Interviewer: The target is an Ecp2 effector domain-containing protein from Tuberaceae: MKFLLPIFLILPSITALPPQQVPLRSSGKTSNNTYCATTPESPYYYQARGAASIVTNVFGDKPCLQSSLSQCTSLLKWGSAEIGICGERGYEITCTEVGKYVRSIMEDCKEWVEYRFVTEGLWATNGKPGDEDFRGVFLYHT

The starting design is a 67-residue minibinder: DEEEFILVWHLSKAMGFPGLYLMEVWKEYRERRKEKGNKPLTEEEAIKEIKEVIKEVSERIKKEEKQ

Co-folded model of the target and the binder:
């Protein structure tokens, strides 16, 4: 099984505890450009993986475009997972690149809650949240 | 501050605010902090101000959509 928990979880004792006792990686920036905001209500990991696969393999090298007058555009909703692109209107990267960043988010921000893995965060492709030139990719709950 | 951004994220989600508009909330909160000279806030003060920002941004978006 690809998700046999003992191999993939270095901390198996945490998986037996109630969700409120599992540390959330809500402390902000992790390694690379990732900001984690995982909570018990975050998207299910396997649905985030499905969303990343669709963006990578179905949308492919097509442009993933920030087309909204607001700060972000929704690119895909897949189950409990929603992928967004943020920045100034006109910002774009390939959807293959978006998928790569979503995969980084979902792995870095993955948490065990109840009987499931959940994951939520953002990847900053430029600057940091709040910068005038901030650009990034979000993985959040629909 | 990264911790404040994550707090904004969690509070927005707890209040049912769509993640799509998170950056609108963050931008508004940062602008208000600048107008007040970036004075440090306690966690309690920050939570109160962030909740106010979320509520006001939500009302602004609803008004623009004419729902």
């Amino acid at each position: 099984m690809k998700f046999l928990l003992p191999i993939f979880l270095i901390l198996p004792s945490i998986t037996a505890l109630p969700p409120q006792q599992v540390p959330l990686r809500s402390s902000g920036k992790t390694s690379n450009n990732t900001y984690c905001a995982t909570t018990p209500e975050s998207p299910y990991y396997y649905q985030a993986r499905g969303a990343a696969s669709i963006v990578t393999n179905v949308f492919g090298d097509k442009p993933c475009l920030q087309s909204s007058l607001s700060q972000c555009t929704s690119l895909l909703k897949w189950g409990s997972a929603e992928i967004g692109i943020c920045g100034e209107r006109g910002y774009e990267i390939t959807c293959t690149e978006v998928g790569k960043y979503v995969r980084s988010i979902m792995e870095d921000c993955k948490e065990w809650v109840e009987y499931r893995f959940v994951t939520e965060g953002l990847w900053a492709t430029n600057g940091k949240p709040g910068d005038e030139d901030f650009r990034g990719v979000f993985l959040y709950h629909t | 501050d990264e911790e404040e951004f994550i707090l904004v994220w969690h509070l927005s989600k707890a209040m049912g605010f769509p993640g799509l508009y998170l950056m609108e909330v963050w931008k508004e909160y940062r602008e208000r902090r600048k107008e007040k000279g970036n004075k440090p806030l306690t966690e309690e003060e920050a939570i109160k101000e962030i909740k106010e920002v979320i509520k006001e941004v939500s009302e602004r978006i609803k008004k623009e959509e004419k729902q």

How does it sit?

Designer: The structures and outcomes here are all computed, and none is measured. On the binder's first helix, F5 meets the target's L122 and P129, W9 lies across A37, E120, G121, L122 and F138, and K13 forms a salt bridge with E120. On the second, L20 rests against the target's C72, T73 and S74, while M23 and W26 reach the loop around P129.

Interviewer: The first round changes the binder's R33, which has no steady target contact. What's the predicted verdict on R33Q?

Designer: Indifferent: no real change. Q33 makes no lasting contact either, and the binder's H10 loses its packing against the target's A37 at no apparent cost. The starting design remains the template, the running best that each round builds on.

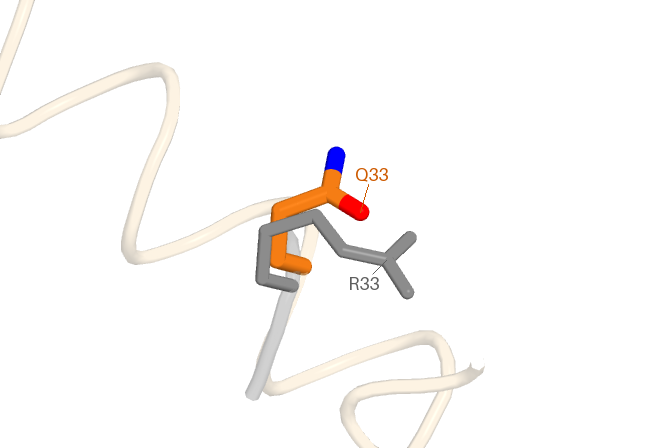
R33Q, with no target residue near enough to draw; close-ups show old side chains in gray, new ones in orange and target residues in blue. Throughout, dashed lines are the polar contacts of just the one model drawn; some don't hold up in repeat predictions, and the text doesn't count them.

Interviewer: Next come S12M and K13R together. S12 has no stable contact, while K13 pairs with the target's E120, touches E41 and hydrogen-bonds to T39 and S42. How would you classify the predicted effect?

Designer: Enhancing, and both changes enter the template. M12 finds no steady partner. R13 keeps the salt bridge, hydrogen-bonds to E41's backbone and reaches H141. Arginine's broad, flat tip may suit that site, but this round cannot divide the credit.

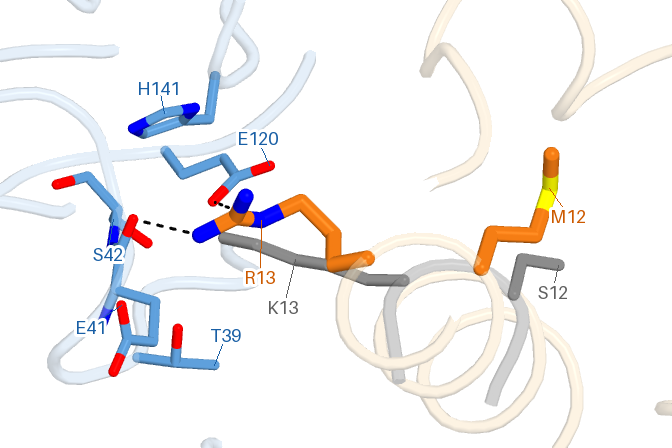
S12M and K13R, with target residues T39, E41, S42, E120 and H141.

Interviewer: R13K then restores lysine, with M12 retained, where arginine engages the target's E41, E120 and H141. Is that a predicted improvement or a liability?

Designer: A liability. Lysine keeps the salt bridge and backbone hydrogen bond but misses H141. With the change isolated, arginine appears to offer something beyond positive charge, so it stays.

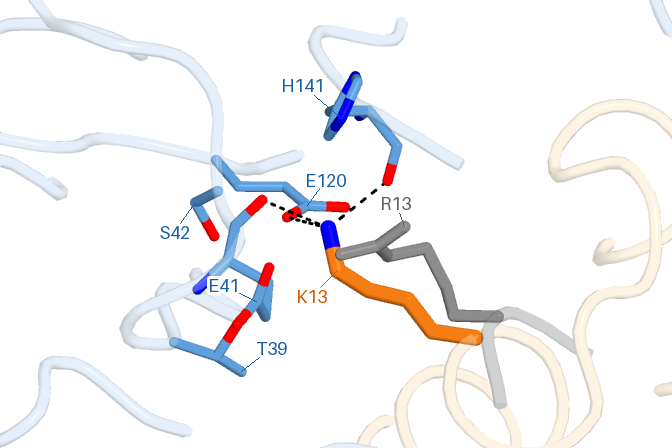
R13K, with target residues T39, E41, S42, E120 and H141.

Interviewer: Now R13H replaces that same arginine, and E43Q alters a third-helix residue with no steady contact. Is the binder expected to be stickier?

Designer: No, about equally sticky, and the template stands. H13 lies against the target's E41 and H141 without the salt bridge, and Q43 finds no partner. Perhaps a flat, polar group can partly substitute for arginine, though histidine is not tested alone.

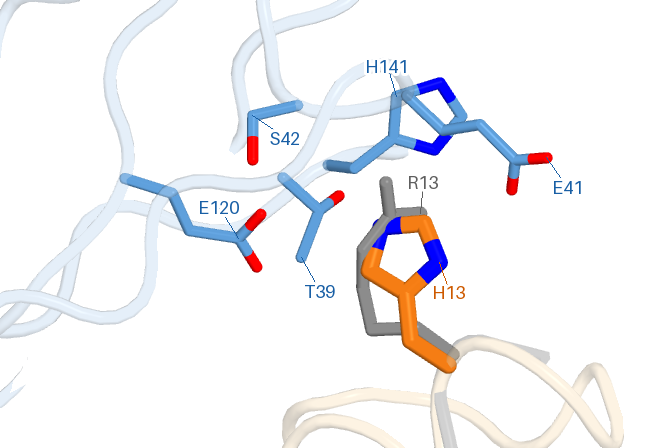
R13H, with target residues T39, E41, S42, E120 and H141.

Interviewer: On the second helix, L22 touches the target's F138 and E24 touches Q71. Would the binder be expected to bind better or worse after L22R and E24R?

Designer: Far worse, apparently, so neither is kept. The prediction settles on no reliable arrangement, leaving no new contacts to describe. Putting a charge where leucine meets a hydrophobic ring could be costly, but either change might contribute.

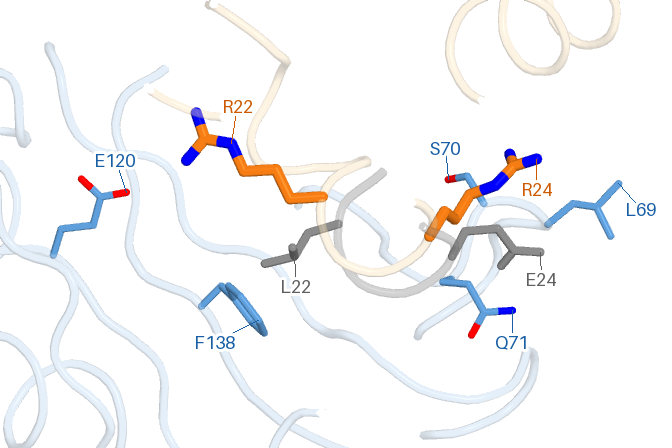
L22R and E24R, with target residues L69, S70, Q71, E120 and F138.

Interviewer: The binder's A14 makes no lasting contact. What's the predicted verdict on A14K?

Designer: Favorable: stronger binding, and K14 joins the template. The lysine only grazes the target's Q21, while the binder's F5 picks up Y35. The benefit may be indirect, since these modest contacts don't clearly explain it.

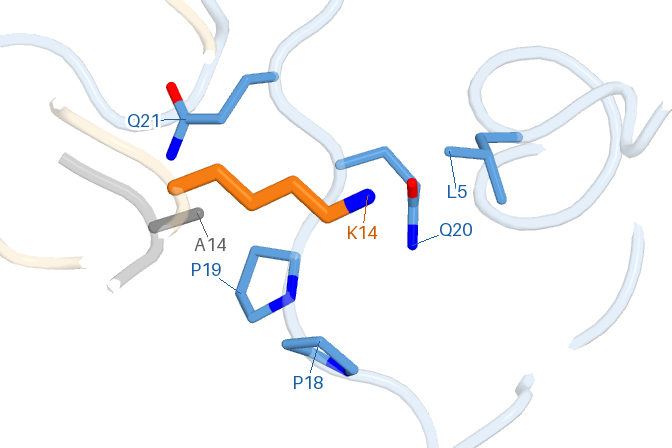
A14K, with target residues L5, P18, P19, Q20 and Q21.

Interviewer: Take H10F with R30K. H10 touches the target's P23, A37 and T39 and hydrogen-bonds to A37's backbone. R30 bonds to P129's backbone and touches G130. How would you classify the computed effect?

Designer: Strongly detrimental, and both are dropped. F10 keeps P23 and T39, but its ring cannot make the hydrogen bond, and the shorter K30 loses steady contact. The binder shifts, and its F17 loses a backbone hydrogen bond to the target's Y140. Those lost bonds plausibly matter, though neither change can be singled out.

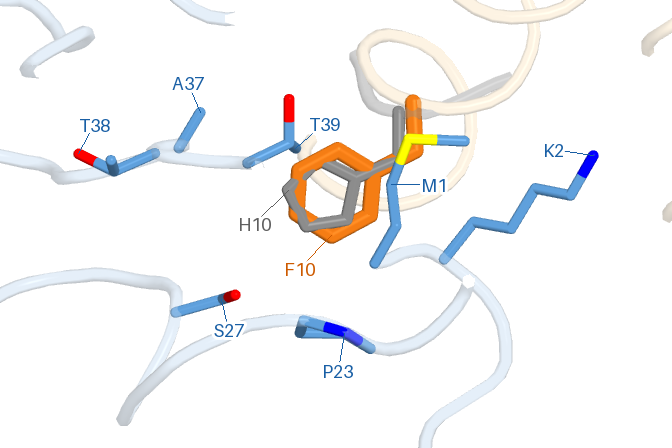
H10F, with target residues including P23, A37, T38 and T39.

Interviewer: R13K returns on the template carrying K14. Here R13 bonds to the target's E41, pairs with E120 and touches Y140 and H141. Is lysine predicted to help or to be a liability?

Designer: A liability again, so R13 stays. Lysine keeps E120 and bonds to T39 and S42, but loses Y140 and the E41 backbone bond. It does touch H141 this time, so that contact alone cannot explain the preference. Arginine's overall shape probably fits better.

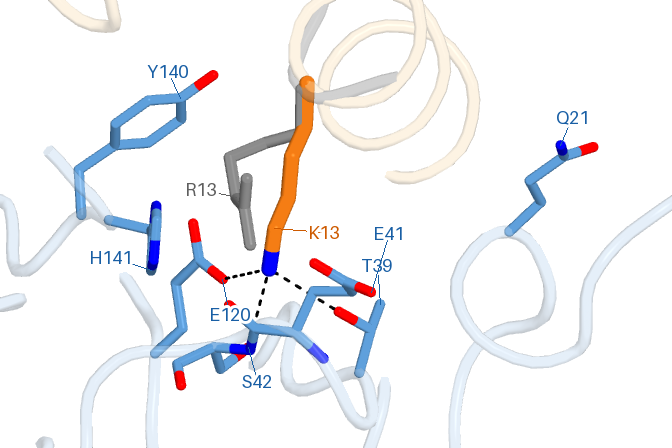
R13K, with target residues including T39, E41, S42, E120, Y140 and H141.

Interviewer: The binder's M12 now just brushes the target's Y140. Is M12F expected to make it stickier?

Designer: No, much less sticky, and M12 is retained. F12 also only brushes Y140, so the contacts don't explain the drop. A rigid ring may be harder to accommodate than flexible methionine.

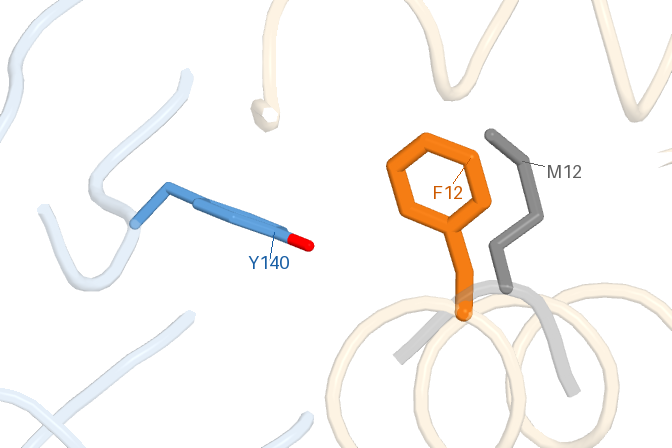
M12F, with target residue Y140.

Interviewer: Next are F5V and G19W. F5 rests against the target's Y35 and P129, and G19 skims E82, F138 and Y140. Is predicted binding better or worse?

Designer: Far worse, and the template is unchanged. V5 keeps only P129, while W19 spreads over C72, G84, C86, F138 and Y140. The binder moves, and its W9 loses a hydrogen bond to the target's E120. Added bulk may displace the helices, although the smaller side chain at position 5 could also hurt.

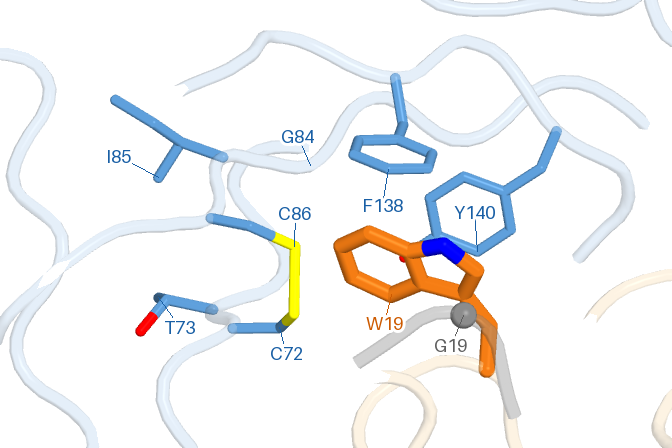
G19W, with target residues including C72, G84, C86, F138 and Y140.

Interviewer: In this template, the binder's L20 touches only the target's C72. What's the predicted verdict on L20V?

Designer: Favorable: stronger binding, so V20 is carried forward. Valine contacts C72, T73 and S74. Its short, branched side chain probably sits more snugly against that strand, though leucine reaches the same residues in the starting design.

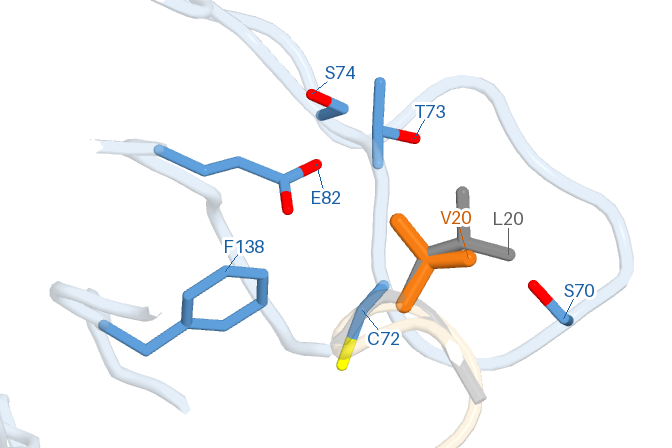
L20V, with target residues including C72, T73 and S74.

Interviewer: R13L replaces the arginine engaging the target's E41, E120, Y140 and H141. How would you classify its predicted effect on affinity?

Designer: Strongly detrimental, with no dependable placement of the binder. Leucine's side chain offers neither charge nor hydrogen bonds to this polar site. Arginine, lysine and histidine can all make polar interactions, which likely explains why they fare better. R13 remains.

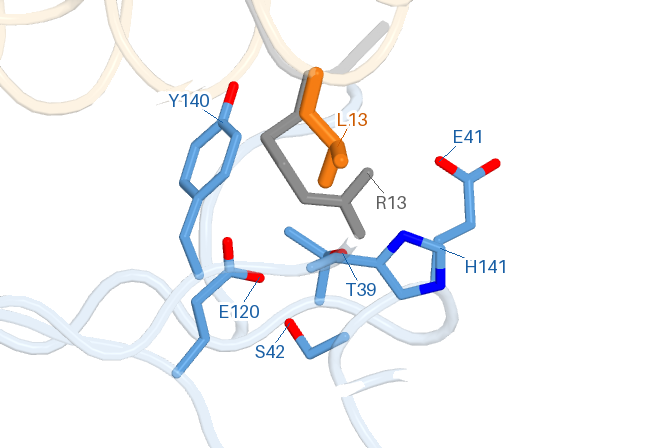
R13L, with target residues including E41, E120, Y140 and H141.

Interviewer: Now E24R comes alone, where E24 makes only glancing contact with the target's S70 and Q71. Is it a predicted improvement or a liability?

Designer: Neither; it's neutral and isn't adopted. R24 just grazes S70, so charge seems unimportant at this edge. That points toward L22R as the trouble in the earlier pair, although the template has since changed.

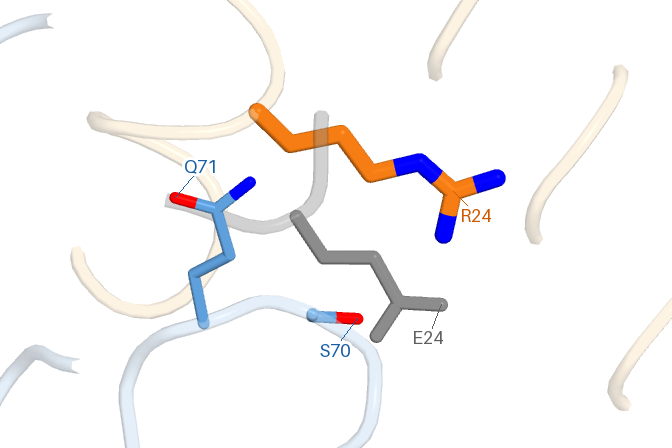
E24R, with target residues S70 and Q71.

Interviewer: What about F5L with V20H? F5 touches the target's Y35 and P129, and V20 covers C72, T73 and S74. Is the result expected to be stickier?

Designer: No, far less sticky, and both are discarded. No trustworthy binding arrangement emerges. Losing the aromatic ring at position 5 or crowding the strand with histidine could each be responsible.

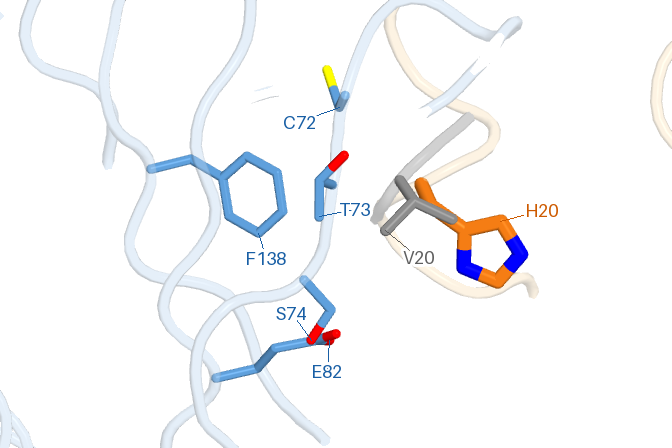
V20H laid onto the earlier design's pose, with target residues including C72, T73 and S74.

Interviewer: The binder's E2 lies against the target's T30 and Y35. Would it be expected to bind better or worse after E2M?

Designer: Neither, it should be similar, so E2 stays. M2 keeps Y35 but loses T30, and the binder's F5 also lets go of Y35. This end of the helix appears to tolerate some rearrangement.

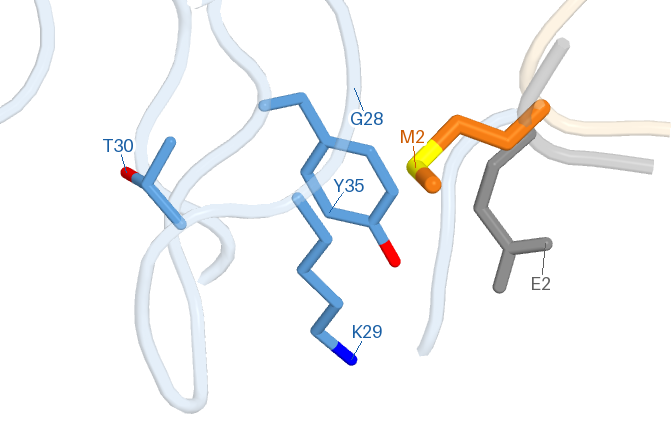
E2M, with target residues G28, K29, T30 and Y35.

Interviewer: G19W now comes by itself, replacing a glycine that lightly touches the target's F138 and Y140. What's the predicted verdict?

Designer: Very unfavorable: much weaker binding, so glycine stays. W19 reaches C72, T73, S74, G84, F138 and Y140 and hydrogen-bonds to E82. Yet the binder's F17 loses its backbone bond to Y140, and R13 packs less against E120. The large ring probably gains its contacts by disturbing better ones, and it hurts even without F5V.

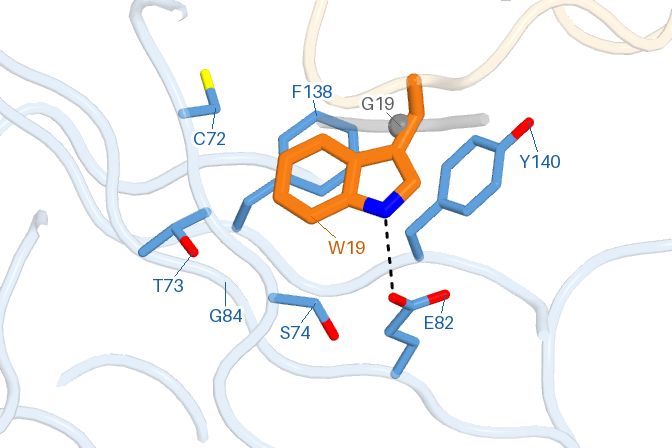
G19W, with target residues including C72, S74, E82, F138 and Y140.

Interviewer: V20Y changes the valine resting on the target's C72, T73 and S74. How would you classify the computed effect?

Designer: Strongly detrimental, and valine is kept. Tyrosine touches the same residues and the binder even gains contacts elsewhere, so lost contacts aren't the explanation. Limited room is a reasonable inference, since valine outdoes both leucine and tyrosine, and the pair containing histidine also fares badly.

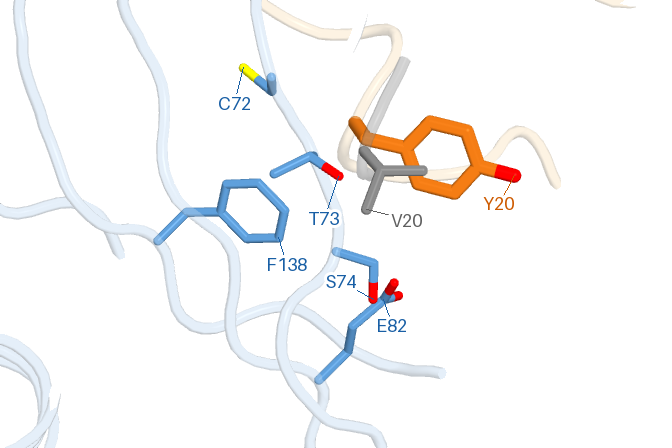
V20Y, with target residues including C72, T73 and S74.

Interviewer: Which design comes out best overall?

Designer: The template carrying S12M, K13R, A14K and L20V. It is predicted to bind far better than the start, with a confidently modelled interface. Its sequence is: DEEEFILVWHLMRKMGFPGVYLMEVWKEYRERRKEKGNKPLTEEEAIKEIKEVIKEVSERIKKEEKQ

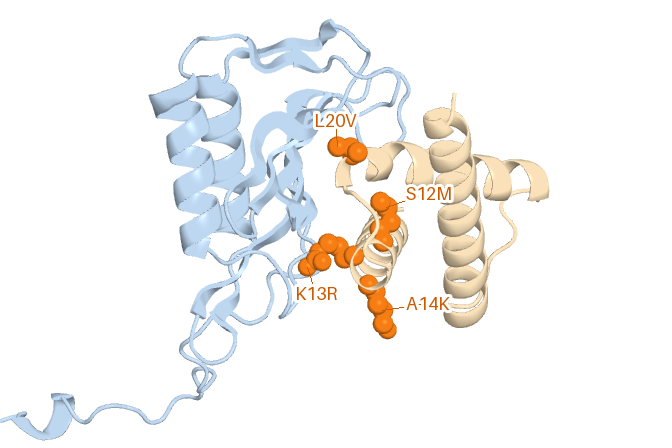
The final complex, with the target in pale blue, the binder in pale orange and side chains that differ from the start as orange spheres.

Interviewer: So what does this target want from a binder?

Designer: The predictions favor arginine at binder position 13, facing the target's E41, E120, Y140 and H141. Histidine may be tolerated, lysine is poorer and leucine much poorer. They also favor compact valine at 20 against the C72 to S74 strand, glycine over tryptophan at 19, methionine over phenylalanine at 12, and lysine over alanine at 14.

The binder's W9, M23 and W26 provide broad packing in the models, though none is varied. F5 and L22 supply hydrophobic contact, and H10 and R30 hydrogen-bond to the target's backbone. Keeping those looks prudent, but the evidence comes from paired changes. Positions 2, 24 and 33 appear more forgiving.

Above all, the predictions favor avoiding large rings at 12, 19 and 20, a purely hydrophobic side chain at 13, and probably a charge at 22. Extra contacts are no guarantee of better predicted binding, especially when they disturb the existing fit.